# Side-chain swaps in a minibinder against the pilin PilA

The target was PilA, the major pilin of type IV pili, from Bacteroidota; the sequence used may be a single domain of it.

Target sequence: MKRLNILFLIILFMTACQSGDTEQLVTIGNKYSISLPSFLVKASTTLNEDASLQYLHTWKEFYVIVIDESKSEMQKALEDNNLTETYSNDIKGYSDLLLKGFEQSVSISQKSEIKDTLVNNMPARILTINGTAEGINAFYSIAFIQGKERYYQVMAWTLSSKEYEYKDRMNRIMYSFKEL

Starting minibinder, 93 residues: MEVRMYEAPFPFPYVYQPNDKVINKELTDDEIEALLRELAEKTSDPEVRAELERLASERGLKVRFRKRKKDGKNILLIIIRADDGVYVVLVTF

All structures and binding effects described here came from computational prediction, and none was measured in a laboratory.

The site combined a largely hydrophobic sheet surface (target Tyr63, Ile67, Met155 and Trp157) with helices bearing Met74, Leu98 and Gly101. Target Glu49, Asp50 and Glu134 added acidic patches. The starting binder laid its loop from Pro9 to Asn19 across the site, while arginines on its strands paired with the acids.

## 1. F10I+Y14N+P18A

These loop swaps were predicted to boost binding over the start, and the design became the running best. Binder Ile10 kept the backbone hydrogen bond to target Tyr63 and the contact with Ile136. Binder Asn14 gave up the tyrosine's hydrogen bond to target Glu134 and settled against Phe102, Ser105 and Val106.

Binder Pro18 had rested on target Glu69, Met74, Tyr94 and Leu98, whereas Ala18 made a backbone hydrogen bond to Glu69. Alanine has the amide hydrogen that proline lacks, which may have allowed this. Binder Tyr16 also gained a backbone bond to target Gln153. Better backbone anchoring was a plausible explanation, though no single swap could be credited.

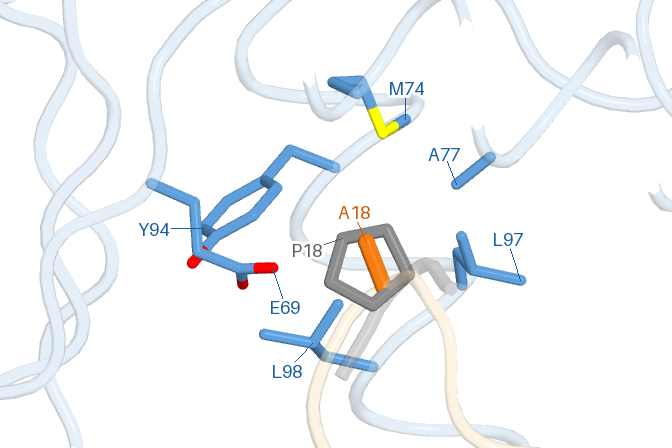
P18A beside target Glu69, Met74, Tyr94 and Leu98, with the old side chain in gray, the new one in orange and target residues in blue. Throughout, dashed lines are the polar contacts of just the one model drawn; the discussion ignores those that don't recur across predictions.

## 2. N19G

This lone swap was predicted to boost binding greatly and was carried forward. Binder Asn19 had only grazed target Glu69 and Ala77, and Gly19 lay just as lightly against Ala77 and Asn81, so the contacts did not explain the gain. Glycine reaches backbone angles that are costly for other residues, and it may have relieved strain in the loop.

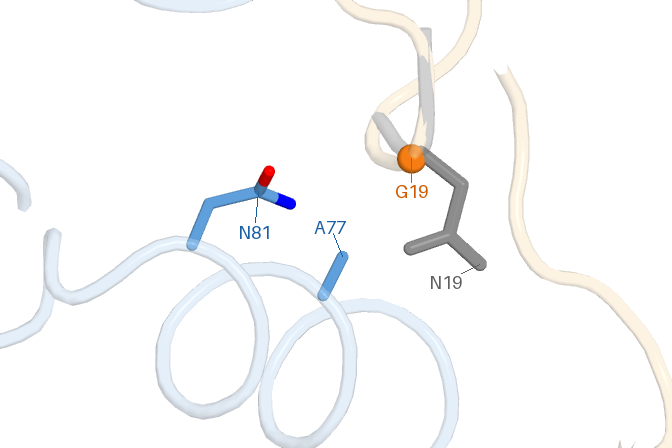
N19G near target Ala77 and Asn81.

## 3. P11M+N14L+V15S

Predicted binding diminished sharply, leaving design 2 as the running best. Binder Met11 retained the proline's contacts around target Trp157 and added Glu61 and Ile136, but its neighbors Ile10 and Phe12 lost their backbone bonds to target Tyr63 and Tyr140. Binder Leu14 kept only target Ser105, losing Phe102, Val106 and Tyr140. Polar Ser15 abandoned the valine's hydrophobic contacts with target Ile65, Ile67 and Met155. Any of these losses could have outweighed the longer reach of methionine.

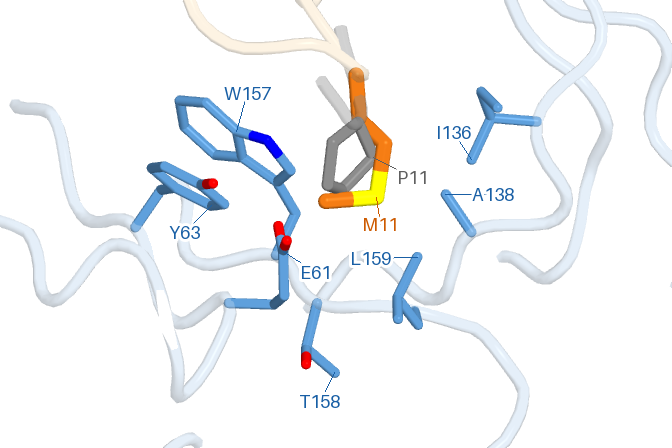
P11M among target Glu61, Tyr63, Ile136 and Trp157.

## 4. V15A+Y16F+Q17T

Together these swaps were predicted to boost binding, giving a new running best. Binder Phe16 kept the tyrosine's contacts with target Leu98, Gly101 and Gln153 and added Phe102, a nonpolar setting that may suit a ring without a hydroxyl. Binder Thr17 sat against target Asp50 and Glu69, giving up the glutamine's hydrogen bond to Asp50 and its contact with Ile67. Binder Ala15 touched only target Met155.

Elsewhere, binder Asn14 now hydrogen-bonded to target Tyr140, and binder Lys69 reached target Asp80. The smaller side chains may have let the loop seat better, but their contributions were not separated.

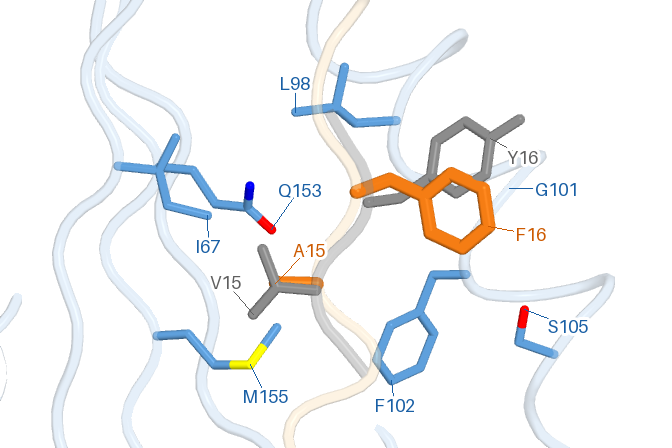
Y16F and V15A with target Ile67, Leu98, Gly101, Phe102 and Met155.

## 5. F16I+D71P+I79M

This combination was predicted to diminish binding and was not kept. Binder Ile16 still met target Gly101 and Phe102 but no longer reached Leu98, and binder Ile10 lost its backbone bond to target Tyr63. In another loop, Pro71 removed a like-charge approach to target Glu73, while Met79, on a strand, lost a faint contact with target Glu134. Losing the aromatic ring at binder position 16 was a plausible cause, though not an isolated one.

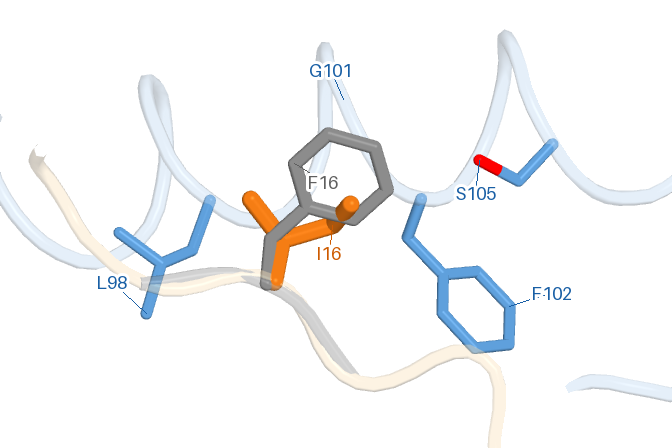
F16I beside target Leu98, Gly101, Phe102 and Ser105.

## 6. K69R

Predicted binding was essentially unchanged, so design 4 remained the running best. Binder Lys69, on the third strand, had leaned on target Asp80, which the arginine only brushed. The swap preserved the positive charge, and close contact here appeared to matter little.

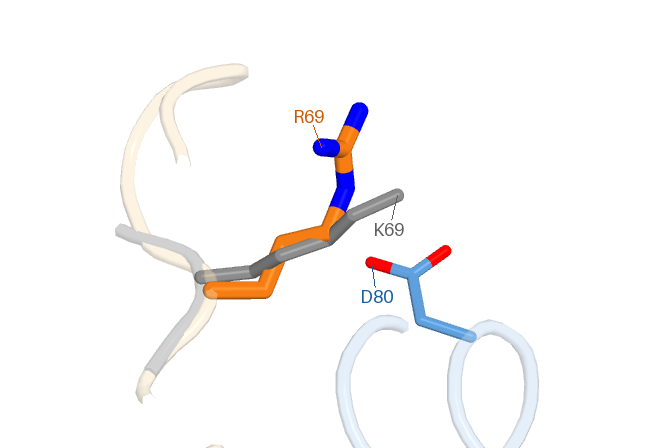
K69R next to target Asp80.

## 7. P11K+F16Q+L77Y

These swaps were predicted to diminish binding greatly and were dropped. Binder Lys11 formed a salt bridge with target Glu61 but lost the proline's contacts with Ala138 and Thr158. Binder Gln16 hydrogen-bonded to target Gly101 and Ser105 while losing Leu98 and Phe102. Binder Tyr77, on a strand, stayed marginal near target Glu49.

As in design 3, replacing binder Pro11 coincided with loss of the flanking backbone bonds to target Tyr63 and Tyr140. This suggested that the proline ring held that stretch in shape, and that the new polar contacts were poor compensation.

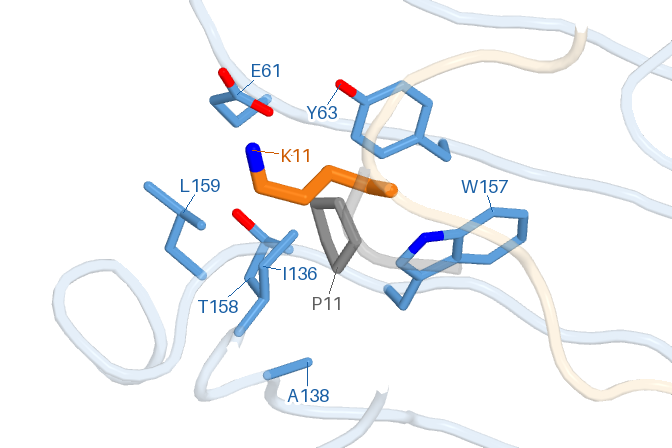
P11K with target Glu61, Tyr63, Ala138, Trp157 and Thr158.

## 8. E7H+I10F+R68H

Computed binding stayed about level, and the running best stood. Binder His7, on the first strand, gained a backbone bond to target Thr45, and Phe10 added target Glu134 to the isoleucine's contacts. On the third strand, His68 replaced the arginine's salt bridges to target Glu49 and Asp50 with a hydrogen bond to Asp50. Binder Asn14 switched its hydrogen bond from target Tyr140 to Glu134. Gains and losses may have cancelled, or each may have been small.

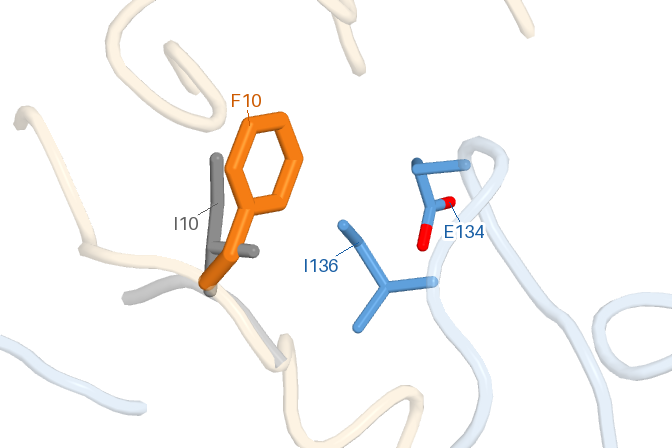
I10F beside target Glu134 and Ile136.

## 9. N14Y+T17Q+A18P

Restoring these starting residues diminished predicted binding steeply, and design 4 was retained. Binder Tyr14 covered more target surface but traded the hydrogen bond to Tyr140 for one to Glu134. Binder Gln17 touched target Ile67 instead of Glu69. Binder Pro18 added target Tyr94, Leu97 and Leu98 at the cost of the backbone bond to Glu69. The result mirrored design 1 and suggested that well-placed hydrogen bonds mattered more here than broader contact.

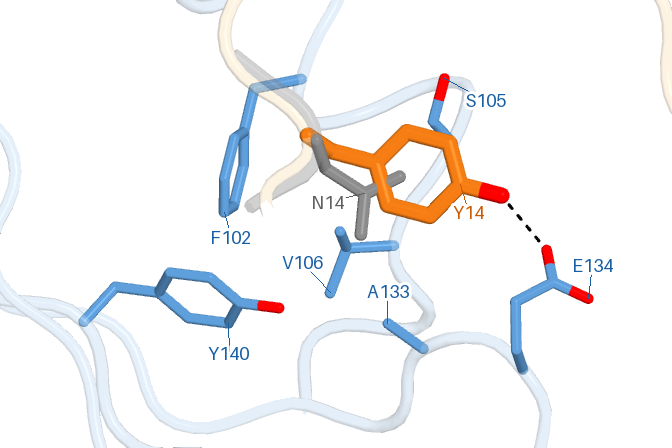
N14Y among target Phe102, Val106, Glu134 and Tyr140.

## 10. I10L

This swap made no appreciable difference to predicted binding and was not adopted. Binder Leu10 kept the backbone bond to target Tyr63 and the contact with Ile136, as suited a similarly hydrophobic isomer. Binder Lys69 slipped away from target Asp80, again without evident cost.

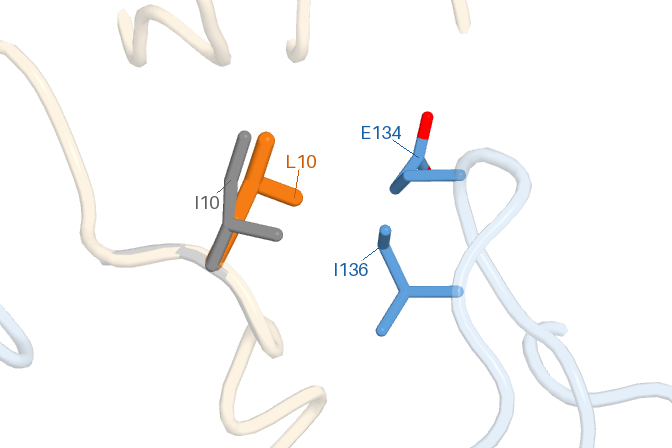
I10L near target Glu134 and Ile136.

## 11. R68H+K70Y+R81Y

These strand swaps were predicted to diminish binding severely and were discarded. In the running best, binder Arg68 had formed salt bridges with target Glu49 and Asp50, binder Lys70 had paired with Asp50, and binder Arg81 had hydrogen-bonded to the backbone of target Glu134. The variant could not be placed reliably on the target, so its contacts were unknown. Stripping several positive charges from opposite acidic patches was a likely cause, given that R68H had been tolerated in design 8 with the others intact.

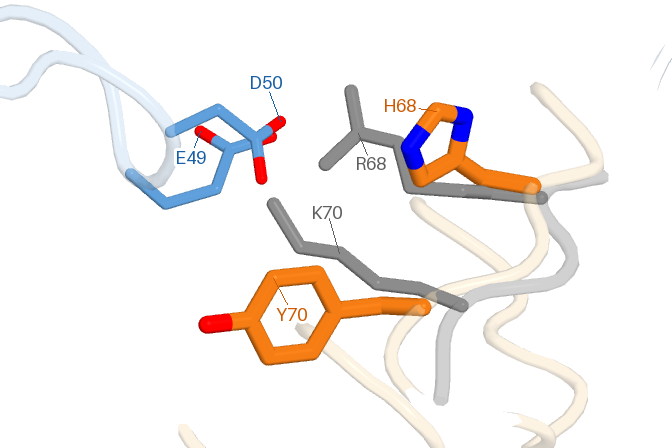
R68H and K70Y near target Glu49 and Asp50, with the variant overlaid on the earlier design's pose.

## 12. F16Y+T17Q+A18P

Modelled binding diminished, and the running best did not change. Binder Tyr16 lost target Phe102, Gln17 again exchanged target Glu69 for Ile67, and Pro18 again forfeited the backbone bond to target Glu69. Design 9 had shared T17Q+A18P and fallen further, which suggested that, alongside that pair, tyrosine cost more at binder position 14 than at 16.

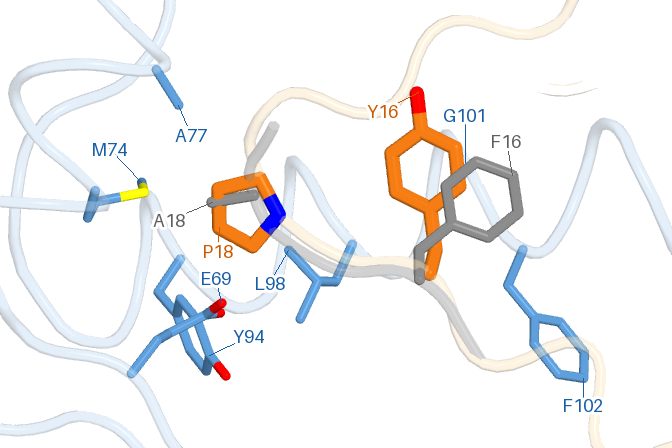
A18P and F16Y with target Glu69, Met74, Tyr94, Leu98 and Phe102.

## 13. E7A+P9D+R66K

This design was predicted to diminish binding greatly and was set aside. Binder Pro9 had lain against target Leu47 and Tyr63, but Asp9 kept only Leu47, and nearby binder Pro11 lost target Thr158 and Leu159. On the strands, binder Ala7 skimmed target Thr46 as the glutamate had, and Lys66 lost a slight contact with target Ser105. P9D was the likeliest culprit, since it put a more flexible, charged residue on a hydrophobic patch, but it was not tested alone.

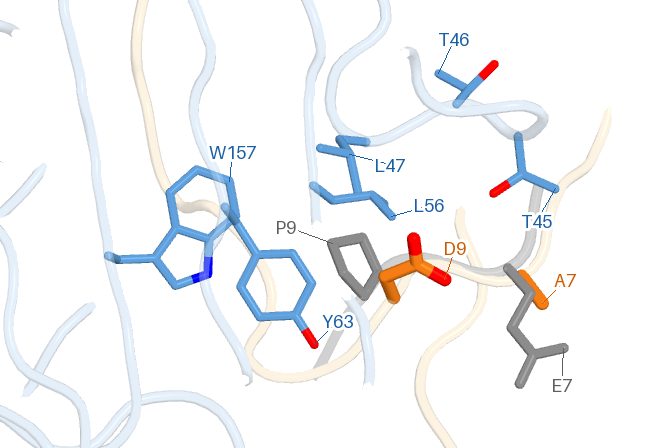
P9D and E7A near target Thr46, Leu47, Tyr63 and Trp157.

## 14. N14T+I79K+R81I

Predicted binding was greatly diminished, so these swaps were not carried forward. Binder Thr14 stayed against target Phe102 and Val106 but lacked the hydrogen bond to Tyr140. On the fourth strand, Lys79 gained a salt bridge to target Glu134, while Ile81 lost the arginine's bond to that residue's backbone. Binder Pro9 also lost target Tyr63, and binder Pro11 lost target Ala138 and Thr158. The new salt bridge apparently could not offset these scattered losses.

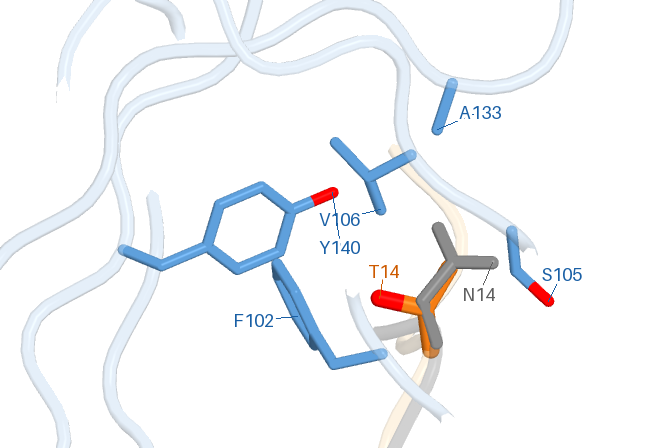
N14T beside target Phe102, Val106 and Tyr140.

## 15. R81K

Predicted binding held roughly steady, and the swap was not kept. Binder Lys81 remained against target Glu134 without the arginine's hydrogen bond to its backbone. That bond therefore seemed dispensable, at least while the position stayed positively charged.

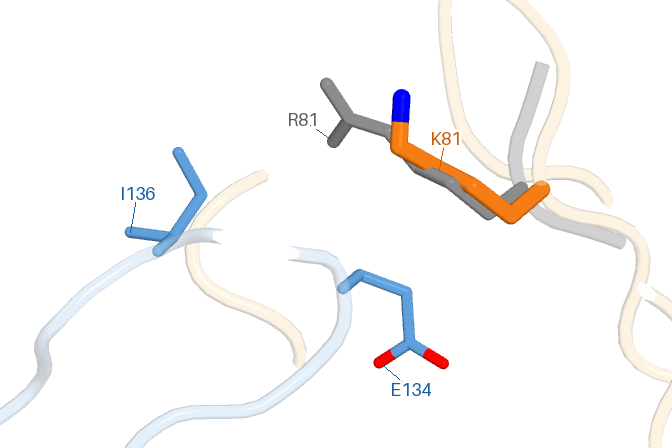
R81K next to target Glu134 and Ile136.

## The best design

Design 4 was the best overall, with a confidently modelled interface and much stronger predicted binding than the start. It carried F10I+Y14N+V15A+Y16F+Q17T+P18A+N19G, all within one loop.

Final sequence: MEVRMYEAPIPFPNAFTAGDKVINKELTDDEIEALLRELAEKTSDPEVRAELERLASERGLKVRFRKRKKDGKNILLIIIRADDGVYVVLVTF

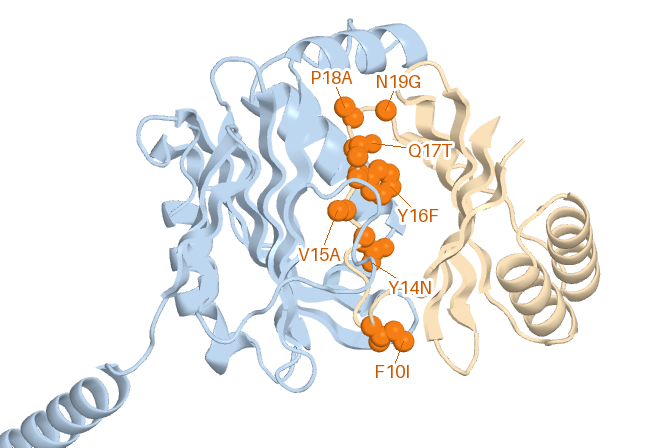
The whole final complex, with the target in pale blue, the binder in pale orange and side chains that differ from the start as orange spheres.

## What this target wants from a binder

The predictions favored a loop whose backbone hydrogen-bonded to target Tyr63, Trp157, Tyr140, Gln153 and Glu69. Prolines at binder positions 9, 11 and 13 covered the surface around target Tyr63 and Trp157, and binder position 10 accepted isoleucine, leucine or, alongside other swaps, phenylalanine. Further along, the favored loop had Asn14 bonding to target Tyr140, Phe16 against target Leu98 and Phe102, and small residues at 15, 17, 18 and 19. Only the benefit of binder Gly19 was shown in isolation.

Around the loop, the predictions favored positive side chains at binder positions 68, 70 and 81, facing target Glu49, Asp50 and Glu134, with lysine serving about as well as arginine at 81. Judging from combined swaps, they disfavored removing those charges together, replacing binder Pro9, Pro11 or Asn14, giving up the aromatic ring at 16, and returning proline to 18. Extra side-chain contacts did not rescue predicted binding in designs where the loop lost its backbone anchors.